Scientist: The target is a Nudix hydrolase domain-containing protein from Streptomyces, with this sequence: MVVCHDRQGRILVHRRAEQVPRFPGHYEVGVGGALGVGESYEQAASRELDEELGVSAAVRFRFKFLNRSGLSPHWLGVCDAVVPRAGMPNSNEVAWHGWLSESDLPRILREWTFTPDSPEILDRYFARRADGTSAQ
The starting antibody, heavy chain then light chain, each numbered sequentially: VH: QVQLQESGPGLVKPSETLSLTCTVSGGSIRDYEWSWVRQPPGKGLEWIGYIFMGESTRYNPSLKSRLTISVDMSKSQFSLTLSSATAADTAVYYCARRDARTPKGAFDYWGQGTLVTVSS VL: DIVMTQSPLSLPVTPGEPASISCRSSQSLLTSQGKNYLAWYLQKPGQSPQLLIYLASNRASGVPDRFSGSGSGTDFTLKISRVEAEDVGVYYCMQSFSLTFTFGQGTRLEIK

Structure prediction before any mutation:
Amino acid sequence: MVVCHDRQGRILVHRRAEQVPRFPGHYEVGVGGALGVGESYEQAASRELDEELGVSAAVRFRFKFLNRSGLSPHWLGVCDAVVPRAGMPNSNEVAWHGWLSESDLPRILREWTFTPDSPEILDRYFARRADGTSAQ
Amino acid sequence: QVQLQESGPGLVKPSETLSLTCTVSGGSIRDYEWSWVRQPPGKGLEWIGYIFMGESTRYNPSLKSRLTISVDMSKSQFSLTLSSATAADTAVYYCARRDARTPKGAFDYWGQGTLVTVSS
Amino acid sequence: DIVMTQSPLSLPVTPGEPASISCRSSQSLLTSQGKNYLAWYLQKPGQSPQLLIYLASNRASGVPDRFSGSGSGTDFTLKISRVEAEDVGVYYCMQSFSLTFTFGQGTRLEIK
């Protein structure tokens, strides 16, 4: 999955449509999908950026972890990217998208109904930045 | 408590732009979907469109080509413009709120409505 | 678009008797989590609409318990167990399952 930033550092969040088979109406961070056969996390991330946002951007692998928050335990690779502020196309799958400031996210994660794994992904993502695992 | 109040000209000439503003008081304009709904005299309700989080809009396809919804966060106002007005646009216009943070799906607050007549 | 069809369109009732209004959708309003995105509104004479029922069966705050909603998928019913004079007006169902919200035609409830 990809944590997408705009050039102002805001993070992409979207709401799943009511007719989707999993987590209808739930909010979700970034873009993601299943790995293809023989696909690296970075290759999958680049493909998802093209499929969901129609953009090509440099992706950076950050970490992977065993995600137990979703429907079943699975390994989840987390990448990030800085992308142009492109809209997600309206679809049968995406009811809304927006670019949210990092300062708003703690409140939004408490008050809005997110998919079960989104809060854990963001907790781990921000914890790794704060621990000085950054390239600085 | 949250209160919504529509305002704008009650009379619009054909081919001109219909413009309305909804003022929100007693609550935050953030984190909610703000809709326009209209009702021609003696007829039923028609959803026009909404704005969410100040930027994201969704429009009824039947009106989309003529319609703009916008928000002024500092004034706690959202607005409707409908270009190329015709007599078919004569209606009472309501603003309404939907809580999109949690899945309830309904308009919980409505304005009082304002009649707009499109006539020469 | 999801078409919402109400019946009857006109409903004369005697005070104290029950009333029932049907709403049908052209597509299912049921999510994979078992929620039906169907609401009922009452518009009293000269007033704006007010929410009665959300998610097919939940009464909004302040709505008397003589109002109840039921149904699932494509068929929904609003019932008033004992009609009172203040219940006069036009009742609308609305779907919010799709990205374009649509209303039924309305049912005018009147006292005989």
None of these binders has been made or tested; the structures and the effects on binding are all computed predictions.

Scientist: The first step pairs two heavy-chain substitutions, Asp31Lys and Phe52Val. Asp31 forms a salt bridge with the target's Arg107 and also hydrogen-bonds to and stacks against its Trp112, with Glu111 close by. Phe52 lies against the target's Tyr27, Trp96 and Trp112. I'm curious whether the pair leaves the target bound more firmly than the starting design does.

Colleague: No, far less firmly, by prediction. The model can't place the variant on the target with confidence, so there are no new contacts to read. Lysine puts a positive charge where Asp31 answered Arg107, which probably hurts, but the pair doesn't show how much each substitution costs. The starting design remains the running best.

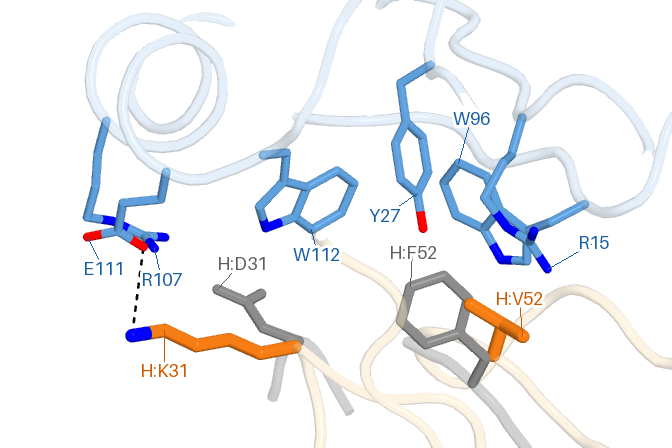
Heavy-chain Asp31Lys and Phe52Val near target residues Arg107, Trp112, Trp96 and Tyr27, with the old side chains in gray, the new ones in orange and the target in blue. The close-ups each come from a single predicted structure, whose polar contacts are dashed; the text counts only contacts that most of the models share.

Scientist: Next, heavy-chain Pro103Arg with light-chain Thr31Tyr. Pro103 makes only slight contact with the target's Thr113, while Thr31 rests on its Glu18 and Pro24. Would this variant outcompete the running best for the target?

Colleague: No, it would plausibly lose, and by a wide margin in the predictions. Again there is no trustworthy placement. Both new side chains are much bulkier, so crowding is a possible cause, but the contacts can't confirm it. The running best stays.

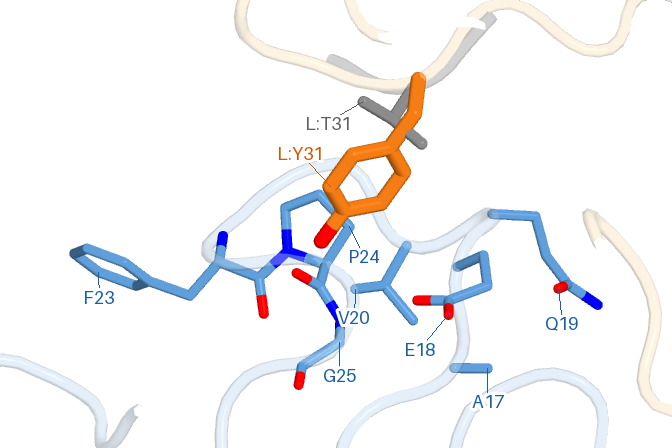
Light-chain Thr31Tyr, laid onto the earlier design's pose, near target residues Glu18 and Pro24.

Scientist: Now a single substitution, heavy-chain Ser56Gly. Ser56 hydrogen-bonds to the target's Trp96 and sits against it. Does losing that side chain leave the affinity intact?

Colleague: Yes, predicted affinity is about the same. Gly56 keeps only light contact with Trp96 and His97. Elsewhere, heavy-chain Tyr50 gains a hydrogen bond to the backbone of Ala95, and the backbone of Arg101 gains one to Thr113. Those gains may offset the loss. With no clear advantage, the substitution isn't carried forward.

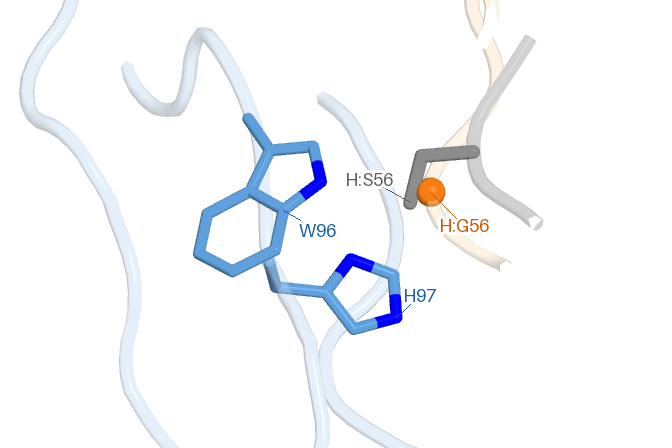
Heavy-chain Ser56Gly near target residues Trp96 and His97.

Scientist: The next step returns to heavy-chain position 31 with Asp31Ile, alongside Glu55Ala. Asp31 has its salt bridge to Arg107 and its contacts with Trp112; Glu55 has a salt bridge to the target's Arg85. Compared with the running best, has binding improved?

Colleague: No, it is predicted to decline sharply, with no reliable pose. Both substitutions remove a negative charge that faces an arginine, which is the likely trouble, though the two can't be separated. The running best is unchanged.

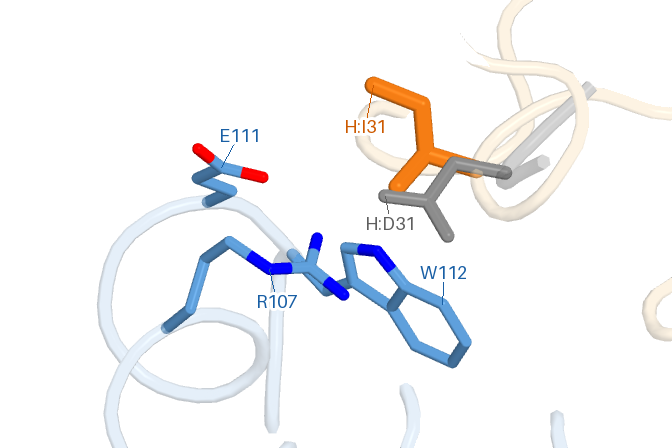
Heavy-chain Asp31Ile near target residues Arg107, Glu111 and Trp112.

Scientist: So if I introduce heavy-chain Thr57Pro and light-chain Tyr37Ile, does binding go down? Thr57 has no steady contact with the target, and Tyr37 lies against its Glu18.

Colleague: Yes, it drops a long way in the predictions, and the model finds no dependable placement. Proline may disturb the loop around position 57, and isoleucine gives up tyrosine's ring and hydroxyl. Either could be responsible. The running best holds.

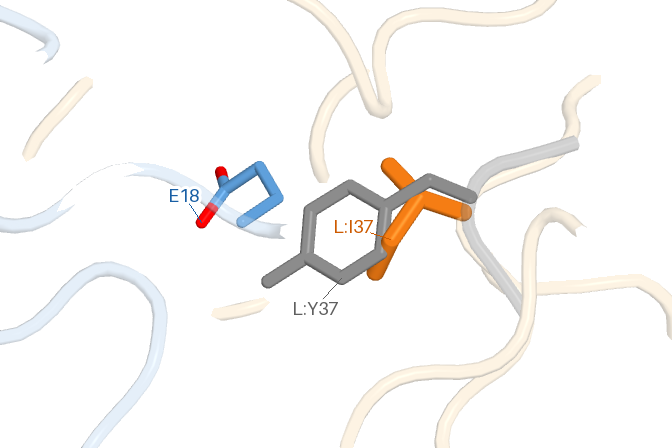
Light-chain Tyr37Ile, laid onto the earlier design's pose, near target residue Glu18.

Scientist: Heavy-chain Arg30Lys comes with light-chain Ser96Asn. Arg30 forms a salt bridge with the target's Asp104 but sits near the like-charged Arg107; Ser96 only grazes Glu18. Is the target held more firmly now?

Colleague: No, just about as firmly, as far as the model can tell. Lys30 keeps the salt bridge to Asp104, and Asn96 has no steady contact. The salt bridge between heavy-chain Glu55 and Arg85 disappears from the model, yet the ranking barely moves. Keeping the positive charge at position 30 probably explains the tolerance there. Neither substitution is kept.

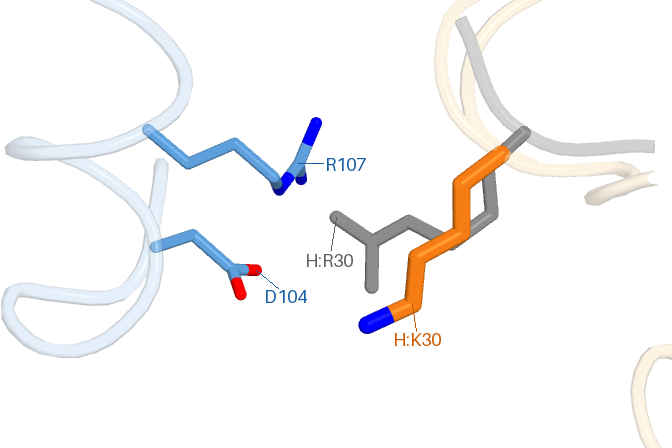
Heavy-chain Arg30Lys near target residues Asp104 and Arg107.

Scientist: Next are heavy-chain Arg58Asn and light-chain Thr31Asn. Arg58 hydrogen-bonds to the backbone of the target's Ala95, and Thr31 rests on Glu18 and Pro24. Would this version outcompete the running best?

Colleague: Yes, plausibly it would; it is predicted to bind better. Light-chain Asn31 hydrogen-bonds to Glu18 and stays against Pro24, while heavy-chain Asn58 has only a faint contact with Asn90. Light-chain Leu99 also gains contact with Asn90. The new polar contact with Glu18 is a reasonable explanation, but the pair shares the credit. Both substitutions carry forward in a new running best.

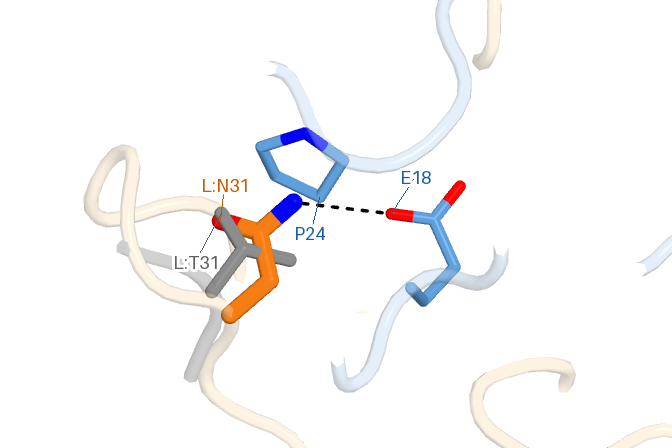
Light-chain Thr31Asn near target residues Glu18 and Pro24.

Scientist: From that design, heavy-chain Asn58Thr alone. Asn58 has just the faint contact with the target's Asn90. Is the affinity left intact?

Colleague: Yes, it is predicted to be much the same. Thr58 does hydrogen-bond to Asn90, but this brings no visible advantage. A small polar side chain seems sufficient here. Asn58 stays.

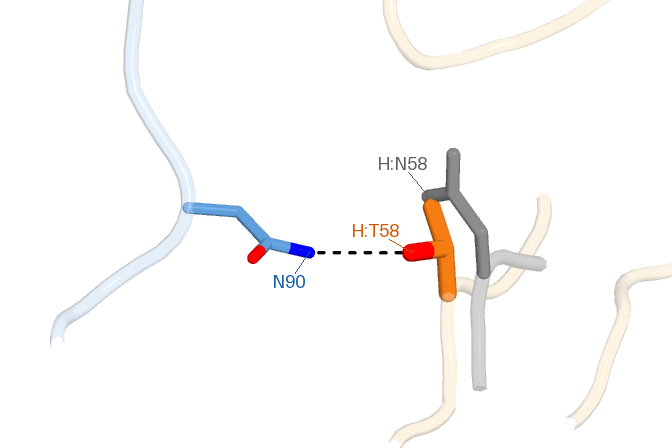
Heavy-chain Asn58Thr near target residue Asn90.

Scientist: Then heavy-chain Asp31Phe with Tyr32Leu. Asp31 still pairs with Arg107 and touches Trp112; Tyr32 has no steady contact with the target. Has binding improved over the running best?

Colleague: No, the predictions show a decline, though the pose is readable this time. Phe31 lies against Arg107, Ile108 and Trp112, and heavy-chain Arg101 gains a salt bridge to Glu111. Leu32 still makes no steady contact. The new surface contact apparently doesn't repay the lost charge pairing with Arg107, although Tyr32Leu may contribute. The running best stands.

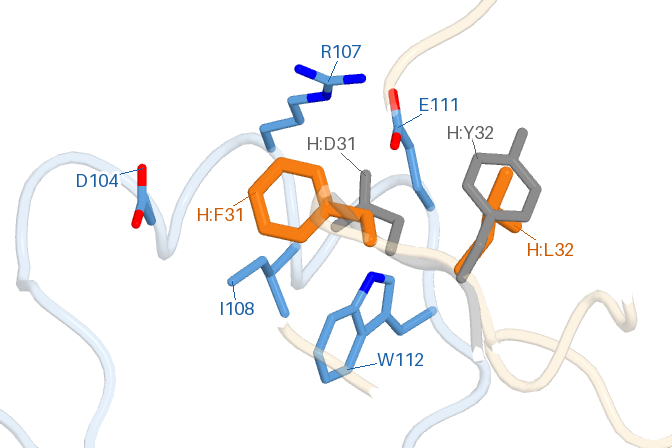
Heavy-chain Asp31Phe and Tyr32Leu near target residues Arg107, Ile108 and Trp112.

Scientist: If I introduce heavy-chain Arg98Tyr and light-chain Tyr37Trp, does binding go down? Arg98 sits near the target's like-charged Arg15, and Tyr37 now hydrogen-bonds to Glu18 as well as lying against it.

Colleague: Yes, a large predicted drop. Tyr98 has no steady contact, while Trp37 keeps both the hydrogen bond and the contact with Glu18. Removing a like charge might have been expected to help, so the contacts don't explain this result. Neither substitution is adopted.

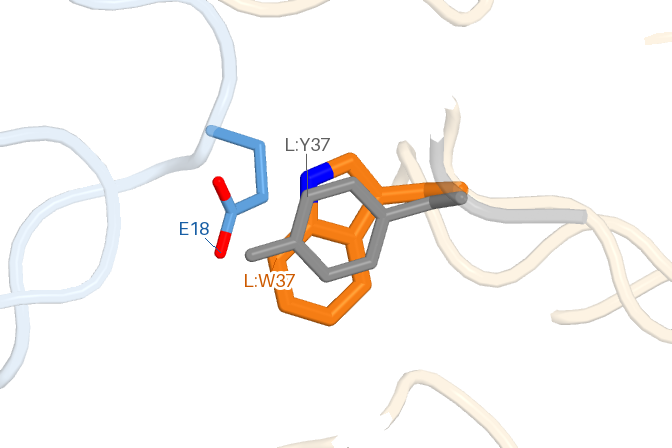
Light-chain Tyr37Trp near target residue Glu18.

Scientist: Heavy-chain Lys104Arg and light-chain Gln33Leu come next. Lys104 has no steady contact with the target; Gln33 rests on Pro24. Is the target bound more firmly?

Colleague: Yes, more firmly, according to the predictions. Leu33 stays against Pro24, and Arg104 still touches nothing steadily. Elsewhere, heavy-chain Tyr50 gains a hydrogen bond to Arg15, and Ser56 gains one to the backbone of His97. Leucine is a natural nonpolar partner for proline, but the pair doesn't show which substitution matters. Both join the running best.

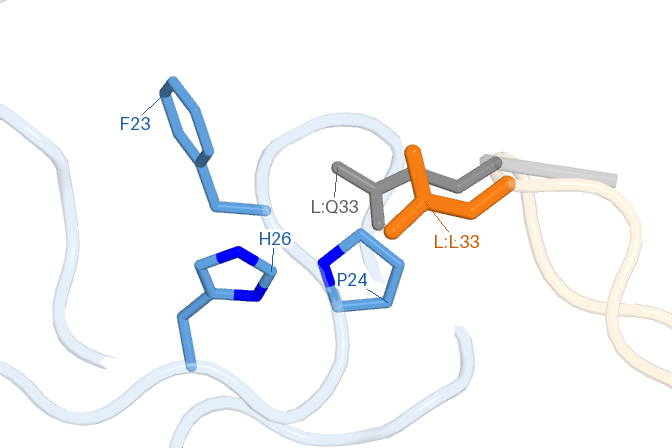
Light-chain Gln33Leu near target residues Pro24, Phe23 and His26.

Scientist: Heavy-chain Arg30Asn is now tried with Phe52Val. Arg30 has its salt bridge to Asp104, and Phe52 lies against Tyr27, Trp96 and Trp112. Would this variant win against the running best?

Colleague: No, plausibly it would lose; predicted binding is worse. Asn30 makes only a slight contact with Arg107, and Val52 keeps Trp96 and Trp112 but not Tyr27. Losing the charge that pairs with Asp104 is a likely cost, with the smaller valine perhaps adding to it. Neither is kept.

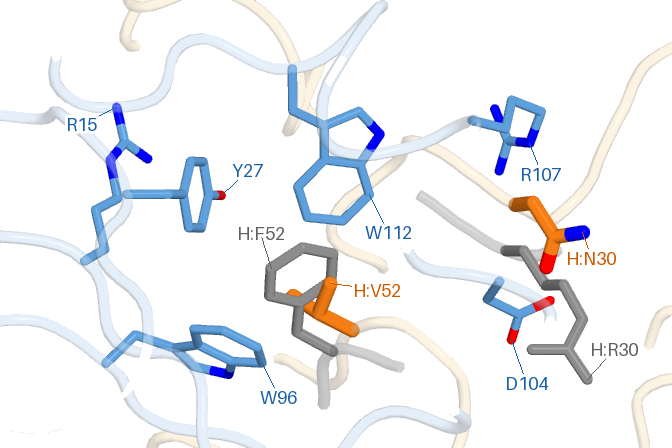
Heavy-chain Arg30Asn and Phe52Val near target residues Asp104, Arg107, Tyr27, Trp96 and Trp112.

Scientist: On the light chain, Asn31Asp and Leu99Pro. Asn31 hydrogen-bonds to Glu18 and rests on Pro24; Leu99 lies against the target's Asn90, Ser91 and Ala95. Does affinity survive?

Colleague: No, it is predicted to drop. Asp31 keeps Pro24 but loses the hydrogen bond to Glu18, and light-chain Tyr37 loses its own. Pro99 has only a slight contact with Gln19. A negative charge beside Glu18 is probably unwelcome, and leucine's lost contacts may matter too. The running best remains.

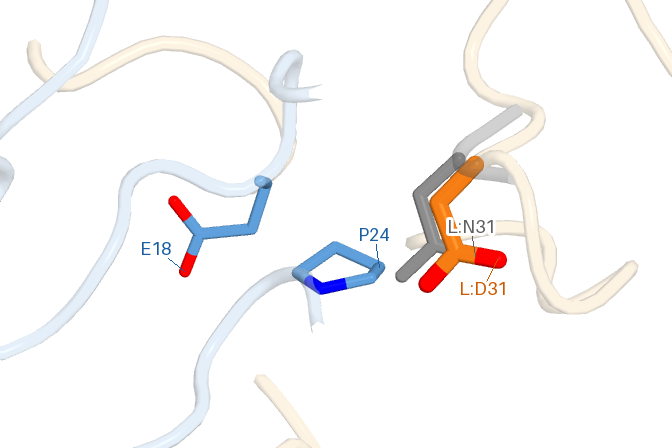
Light-chain Asn31Asp near target residues Glu18 and Pro24.

Scientist: Heavy-chain position 52 again, this time Phe52Leu alone. Phe52 still touches Tyr27, Trp96 and Trp112. Has binding improved?

Colleague: Yes, it is predicted to be better, and here the substitution stands alone, so the credit is its own. Leu52 keeps Trp96 and Trp112 and gives up Tyr27, while heavy-chain Arg101 gains contact with Glu111. Leucine may simply suit the space better, though the contacts don't settle why. It carries forward.

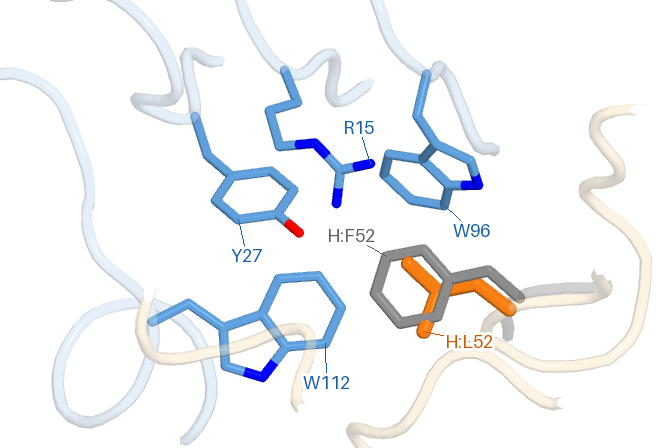
Heavy-chain Phe52Leu near target residues Trp96, Trp112, Tyr27 and Arg15.

Scientist: Which design is the overall best?

Colleague: This last one, predicted to bind far better than the start. It carries heavy-chain Phe52Leu, Arg58Asn and Lys104Arg, and light-chain Thr31Asn and Gln33Leu: VH: QVQLQESGPGLVKPSETLSLTCTVSGGSIRDYEWSWVRQPPGKGLEWIGYILMGESTNYNPSLKSRLTISVDMSKSQFSLTLSSATAADTAVYYCARRDARTPRGAFDYWGQGTLVTVSS VL: DIVMTQSPLSLPVTPGEPASISCRSSQSLLNSLGKNYLAWYLQKPGQSPQLLIYLASNRASGVPDRFSGSGSGTDFTLKISRVEAEDVGVYYCMQSFSLTFTFGQGTRLEIK

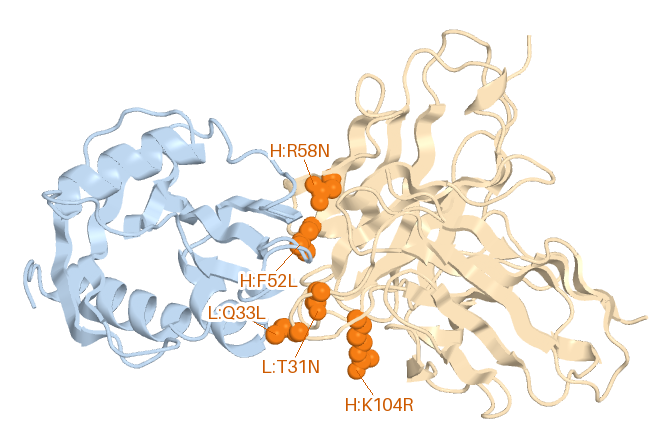
The whole final complex, with the target in pale blue, the binder in pale orange and the side chains that differ from the start as orange spheres.

Scientist: So what does this target want from a binder?

Colleague: On the heavy chain, the predictions favor a negative charge at position 31, facing Arg107 beside Trp112. Lysine, isoleucine and phenylalanine all lose there, though always with a partner substitution. Position 30 wants a positive charge for Asp104: lysine does about as well as arginine, while asparagine appears in a losing pair. Position 52 wants a nonpolar side chain against Trp96 and Trp112. Leucine beats phenylalanine on its own, and valine appears only in losing pairs. Position 58 accepts a small polar residue, and position 56 tolerates even glycine.

Scientist: And the light chain?

Colleague: Asparagine at position 31 suits Glu18 and Pro24; tyrosine and aspartate there both come in losing pairs. Leucine at 33 fits Pro24, tyrosine at 37 is best kept beside Glu18, and leucine at 99 is safer than proline. Those preferences also rest on paired substitutions, so they are leads to test singly. Above all, avoid removing or reversing the charges that answer Arg107 and Asp104, and avoid adding negative charge next to Glu18.